# Shaping a minibinder for Pseudomonas transketolase

The target is transketolase from Pseudomonas, possibly a single domain of it: MHAISQSAIWVKEPLADTGVVIVTSAALPKYLIDKLHMEIDDWDQVAYLVVQQSRAFMLDWLQFGANPIDTAPATTCRASQLLRGVSKGCFLLDVEVSPIPRLTWLGSVCGHPLRVLKLEDAASHAAIDKQVEEILSVTRTLVKSGLQERCFI

Starting binder: MKKKKKKILIEIILLAMTAINNHYQQERALAKTKGERRKLRRKLEKEERKKAQQLVKAEEKIQ

In silico complex, binder last:
């Protein structure tokens, strides 16, 4: 059960309507991850990717060539496998608590636009609730931005 | 002493990767064609892979 497929997993899988993929490390508080999942579970425009093993996830990308075009050979890295079916206009929202973001390389894998939201360390459920609301607010903005671009109006 | 220098090196590499991504996102917003975006993405990927390899080596030396 130590397969590379465990290095990052969909908590909520993308759909045709997905406009934002939220990405968090599993190292974030479980309460935050669970609450965020609950808040976006019925939101068709939002998918949620949790990175279980950030180092293994990045090493896999470095080990296999990033050839993430739609006609690329089937042998690709885990990051490419996860992102290749996600609409190219979809934003990746990288939510990080660490002092310096560690997942920004995801923006180069398939060419998705990437935004970073940096959160402070939080010790209480009330502070985490506020952080989840901040994530949802940014997500709403990005969903609206993607829809406007696709409509060309 | 050497652990502090290695932690600083790791932080510098991570900041460089963040800066590369920020520059790419700015340039991507200005790109007018899919071809321009593809060229920008390939350039970004090359730069990020180089920094990511440096990061991996720096972290291995902590072990």
């Amino acid at each position: 059960m130590h397969a590379i497929s465990q290095s990052a997993i969909w908590v909520k899988e993308p759909l045709a309507d997905t406009g934002v993929v939220i990405v968090t490390s599993a190292a974030l508080p479980k309460y935050l991850i669970d609450k965020l999942h609950m808040e976006i579970d019925d939101w068709d425009q939002v998918a949620y990717l949790v990175v279980q093993q950030s180092r293994a996830f990045m090493l896999d990308w470095l080990q296999f060539g990033a050839n993430p075009i739609d006609t690329a050979p089937a042998t690709t890295c885990r990051a490419s496998q996860l992102l290749r079916g996600v609409s190219k206009g979809c934003f990746l929202l990288d939510v990080e608590v660490s002092p310096i973001p560690r997942l920004t390389w995801l923006g180069s894998v398939c060419g998705h636009p990437l935004r970073v939201l940096k959160l402070e360390d939080a010790a209480s459920h009330a502070a985490i609730d506020k952080q989840v609301e901040e994530i949802l607010s940014v997500t709403r903005t990005l969903v609206k931005s993607g829809l406007q671009e696709r409509c060309f109006i | 002493m050497k652990k502090k220098k290695k932690k600083i090196l790791i932080e510098i590499i991570l900041l460089a990767m963040t800066a590369i991504n920020n520059h790419y996102q700015q340039e991507r917003a200005l790109a007018k064609t899919k071809g321009e975006r593809r060229k920008l993405r390939r350039k970004l990927e090359k730069e990020e892979r180089k920094k990511a390899q440096q990061l991996v080596k720096a972290e291995e030396k902590i072990q």

All structures and effects described here come from computation, not from experiment.

## Around target S108 and L114

Q: What does E48K, in the binder's second helix, do?

A: Computed binding drops sharply. E48 lies against target W105 and hydrogen-bonds to target S108. The lysine variant cannot be placed reliably, so its contacts offer no explanation. The starting design remains the parent.

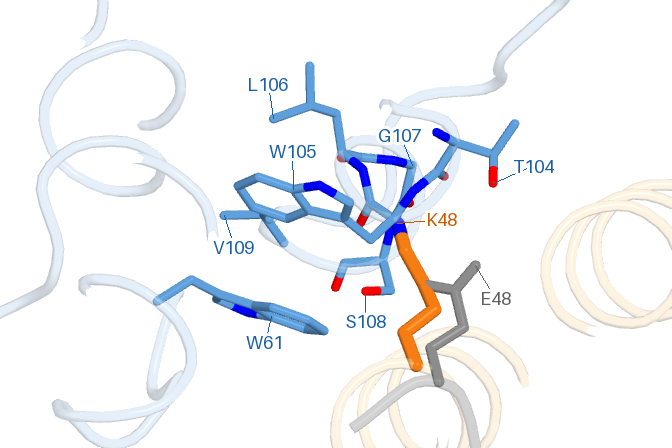
E48K overlaid on the parent's pose, with the old side chain gray, the new one orange, and target residues including W105 and S108 blue. Here and below, any dashes link polar atoms that lie close in one sampled model; the discussion ignores those that don't recur across predictions.

Q: How does L14E/A52I/V56D/E60Y fare?

A: It brings a large predicted loss and is dropped. In the parent, L14 touches target I100 and R102, A52 and V56 cover target M58, L59 and L62, and E60 pairs with target R55. No dependable pose emerges. Acids at hydrophobic contacts may be costly, but no substitution is isolated.

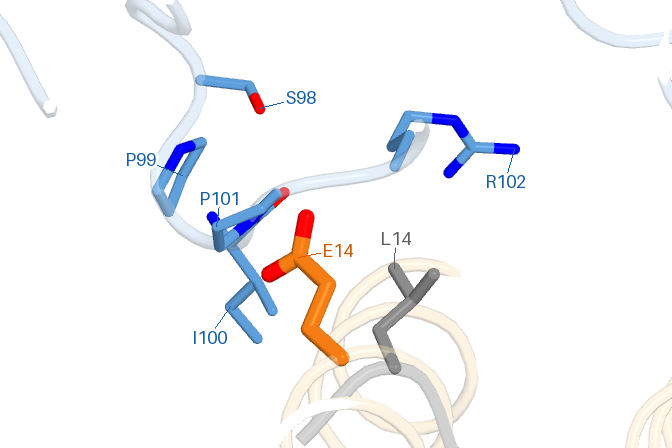
L14E overlaid on the parent's pose near target I100, P101 and R102.

Q: What happens with E48Q?

A: Computed binding rises sharply, making this the parent. Q48 touches target S108 but gives up the hydrogen bond and the target W105 contact. Elsewhere, binder T18 and Y24 reach target T104 and G111, and binder N21 bonds to target L114's backbone. Glutamine resembles glutamate without its charge, so this result and the lysine one suggest that the site prefers a neutral residue.

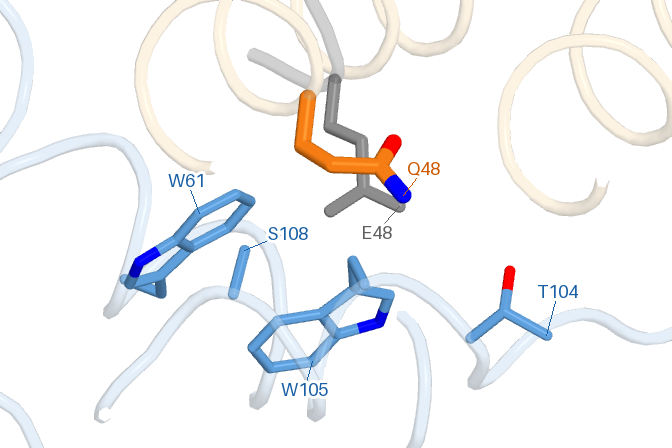
E48Q beside target W61, W105 and S108.

Q: What follows from Q25N, in the first helix?

A: It is predicted to stabilize the complex and is kept. Q25 rests against target P113 and L114; N25 retains the proline contact and hydrogen-bonds to the leucine's backbone. Being one carbon shorter probably positions the amide better.

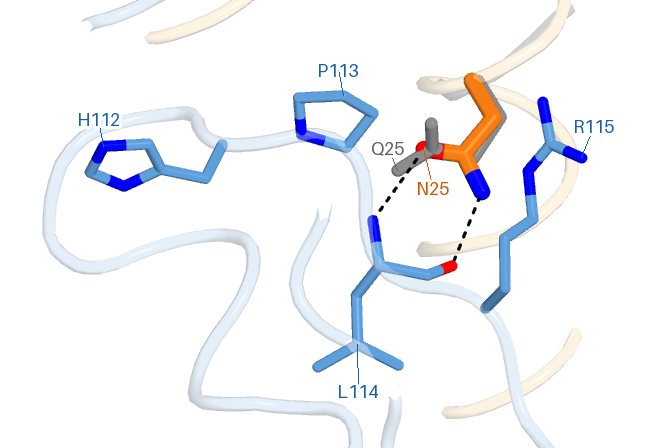
Q25N beside target P113, L114 and R115.

## Around target W61, I100 and G111

Q: How does M17Q/T18A/E45Y/Q53R compare with the parent?

A: Computed binding is essentially unchanged, so the parent stays. Y45 meets target W61 and bonds to target G65's backbone, and R53 engages target L62 more fully. However, Q17 and A18 only graze target W105 and T104, where their predecessors sit snugly. Gains and losses may cancel.

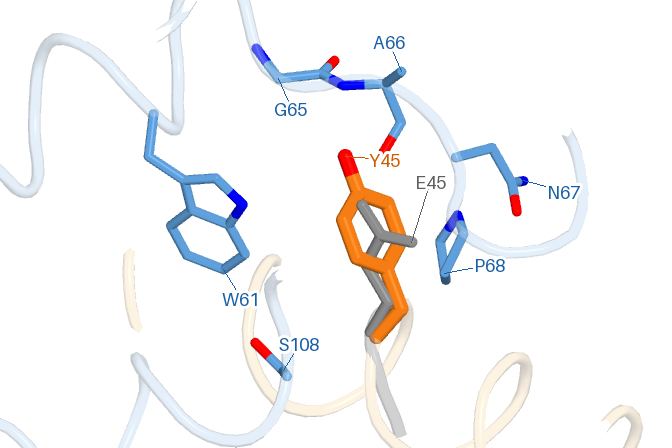
E45Y beside target W61, G65 and S108.

Q: What is the effect of L15F/R28D/E45W/E60L?

A: It is predicted to weaken binding greatly and is discarded. Binder R28 contacts target K88 and P113 and forms a salt bridge with target E149; D28 pairs with target R115 instead. W45 meets target S108, while F15 and L60 lack lasting contacts. The whole pose shifts, obscuring individual effects.

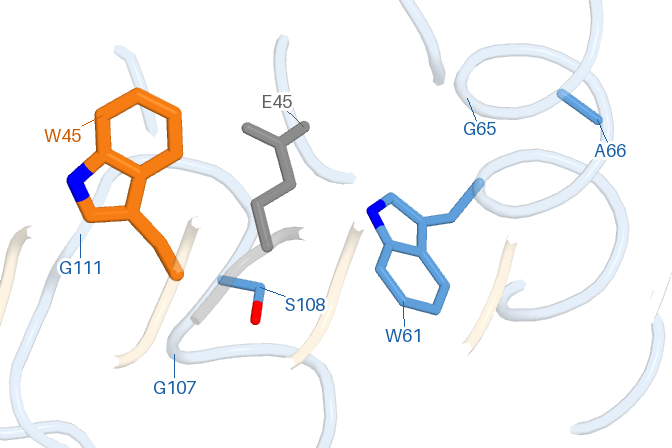
E45W beside target W61, G65 and S108.

Q: And L14Q/T18I/Q48K?

A: The predicted loss is large, and the parent stands. The original residues touch target I100, R102, T104 and S108, but the variant has no trustworthy pose. K48 is a plausible culprit given its effect alone, though the other substitutions may contribute.

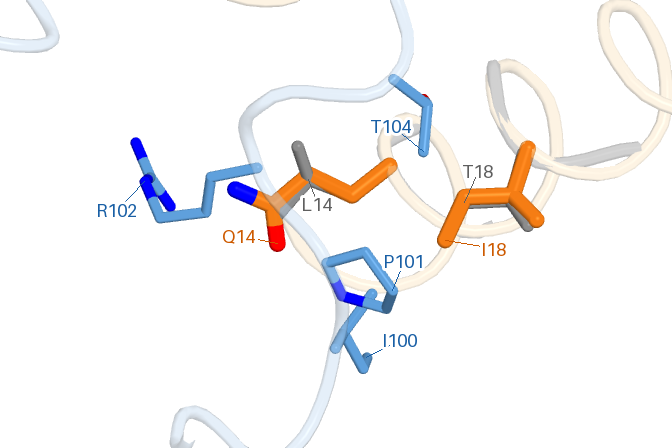
L14Q/T18I overlaid on the parent's pose near target I100, R102 and T104.

Q: Where does L14F/Y24Q/E45L/R49M lead?

A: Computed binding goes down, so it is set aside. F14 keeps leucine's partners, and L45 settles against target W61 and S108. M49 lacks arginine's hydrogen bonds to the backbone of target W61 and G65, while Q24 bonds to target G107 instead of G111. Added hydrophobic contact may not repay the lost polar bonds.

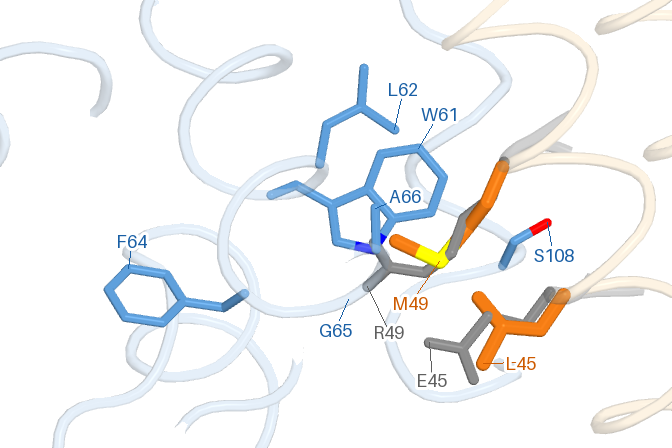
R49M/E45L beside target W61, L62, G65 and S108.

Q: What does A31G/R49I/E60D do?

A: It is predicted to destabilize the complex severely and is not kept. In the parent, loop residue A31 has no lasting target contact and E60 only brushes target R55. Isoleucine cannot reproduce binder R49's side-chain hydrogen bonds, and glycine could loosen the loop, but without a reliable pose both explanations are conjecture.

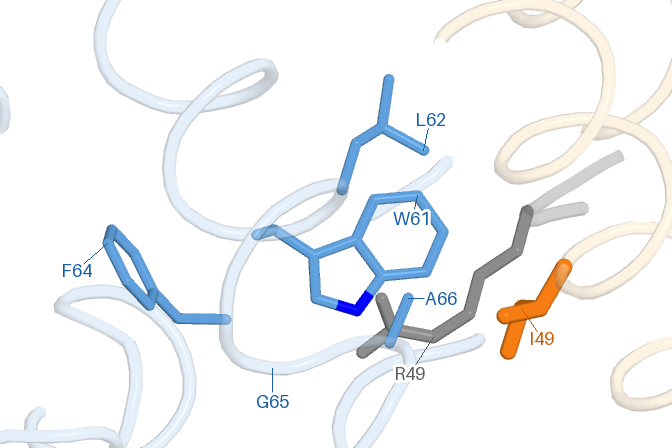
R49I beside target W61, L62 and G65.

Q: How does N21T/R41W/L44Y turn out?

A: A predicted gain makes it the parent. W41 spreads across target P68 and V109 through G111, replacing an arginine near the similarly charged target K88. Y44 extends leucine's contact with target S108 to G107, and both new aromatics bond to that serine's backbone. T21 moves a backbone hydrogen bond from target L114 to T104. Broader packing and reduced repulsion may both help.

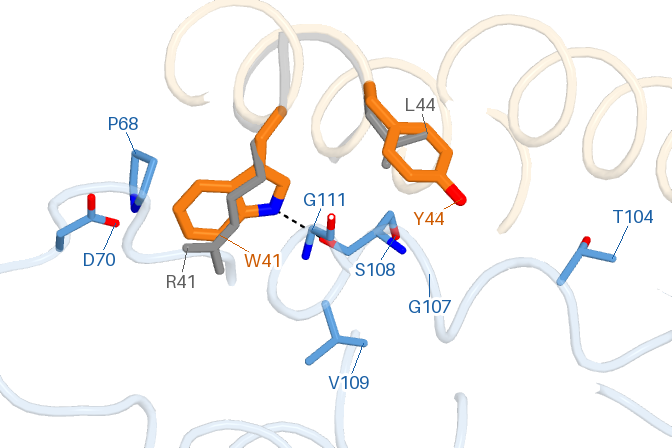
R41W/L44Y beside target P68, G107, S108 and V109.

Q: What about E45Y alone?

A: Predicted binding holds level, and the parent is retained. E45 touches target A66 and S108, whereas tyrosine lies against target W61, S108 and V109 and hydrogen-bonds to target W61 and G65. The contacts do not explain why this richer set brings no benefit.

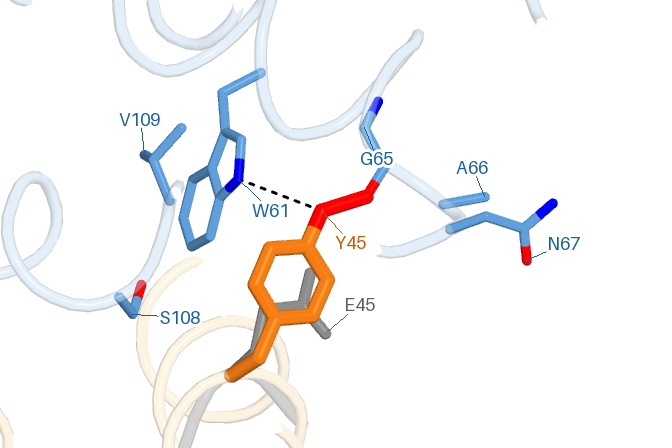
E45Y beside target W61, G65 and V109.

## Target I100 and the helix bearing L62

Q: What results from L14V/R28S/Q53V?

A: Binding is predicted to weaken, so the parent stays. V14 trades target R102 for P101, binder L15 loses target I100, and V53 still meets target L62. Serine seems too short to replace R28, which touches target P113 and bonds to the backbone of target K88 and G111, although its share of the loss is unknown.

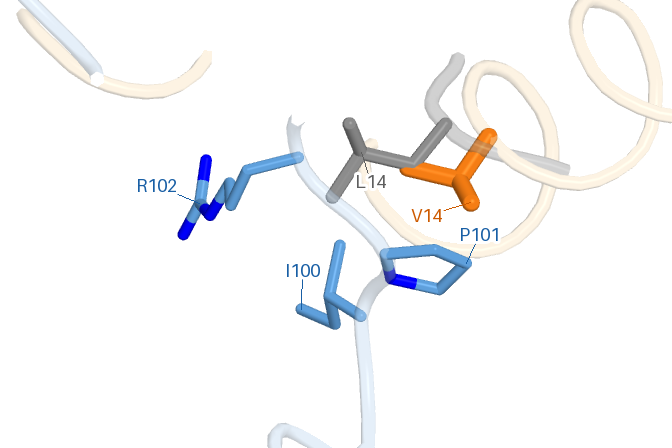
L14V beside target I100, P101 and R102.

Q: How does the complex respond to E11D?

A: Computed binding stays about the same, and E11 is retained. Both acids touch target I100, suggesting that this contact tolerates a shorter side chain.

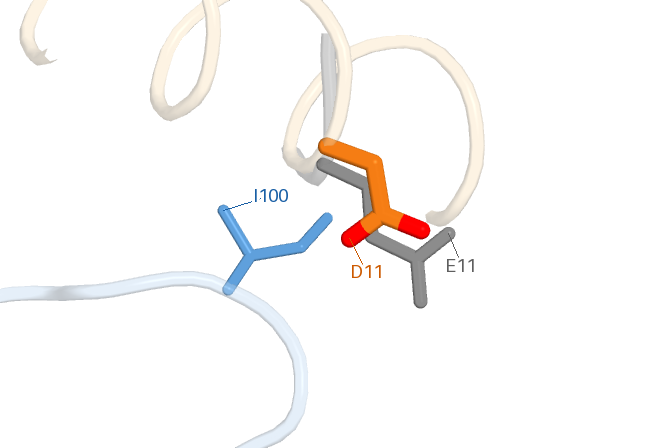
E11D beside target I100.

Q: What comes of L15I/Y24N/Q48L/L55E?

A: Computed binding falls steeply, and the variant is dropped. I15 and L48 preserve contact with target I100 and S108, respectively. N24 loses tyrosine's hold on target G111, and E55 only skims target M58, where leucine nestles. These losses may explain the fall, leaving L48's own effect unknown.

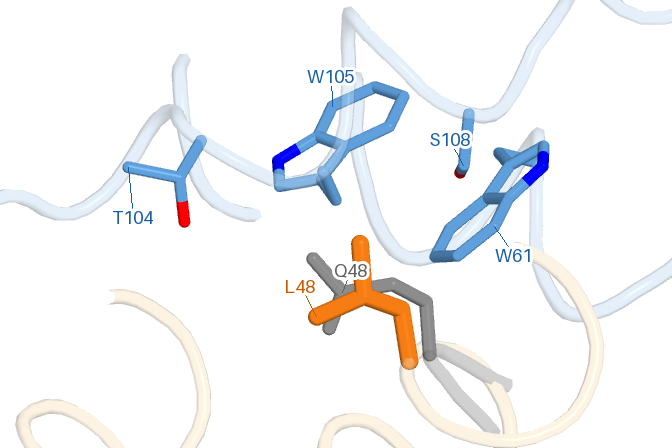
Q48L beside target W61, W105 and S108.

Q: How does K6L/Q48M/A52V/Q53R compare?

A: It is predicted to strengthen binding and becomes the parent. M48 keeps glutamine's contact with target S108 and adds target W61 and W105. V52 reaches target M58 as well as alanine's partners, target W61 and L62. R53 still touches target L62, and binder position 6 remains without a lasting contact. Fuller hydrophobic packing is a likely explanation, though no substitution can be credited alone.

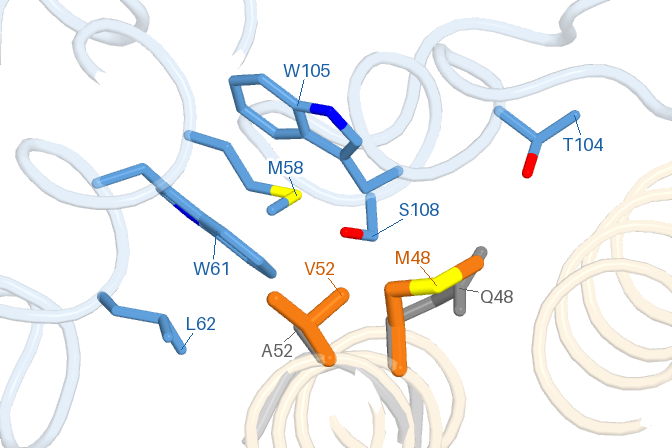
Q48M/A52V beside target M58, W61, L62 and W105.

Q: What does R53L change?

A: There is no appreciable predicted change, so R53 stays. Arginine rests against target L62, while leucine scarcely reaches it, suggesting that this contact contributes little.

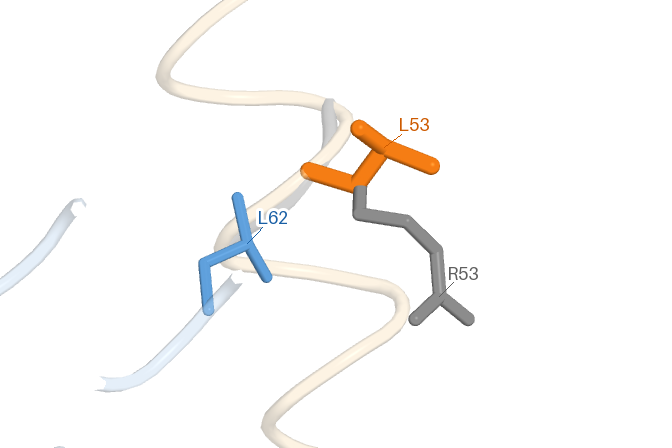
R53L beside target L62.

## The whole interface

The best design carries E48Q, Q25N, N21T/R41W/L44Y and then K6L/Q48M/A52V/Q53R, for a large predicted gain over the start.

Final binder: MKKKKLKILIEIILLAMTAITNHYNQERALAKTKGERRKLWRKYEKEMRKKVRQLVKAEEKIQ

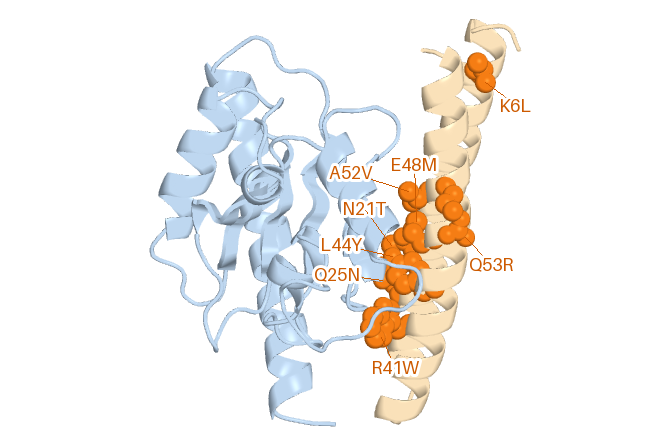
The final complex, with the target pale blue, the binder pale orange and side chains that differ from the start as orange spheres.

The predictions favor an uncharged residue at binder position 48, with methionine reaching target W61 and W105, and a short amide at 25 for target L114's backbone. As parts of combined substitutions, they also favor aromatics at 41 and 44 near target G107 through G111, threonine at 21 and valine at 52.

The modelled interface further rests on binder Y24, R28 and R49, which hydrogen-bond to the target backbone, and on binder E59, which pairs with target R55 and R102. Hydrophobic binder residues L14, L15, L55 and V56 cover target I100, M58 and L59. Binder positions 11, 45 and 53 appear more tolerant.

The predictions argue most directly against charge at binder position 48. Less certainly, they disfavor polar replacements at the hydrophobic contacts, shorter residues at 24 and 28, and nonpolar ones at 49.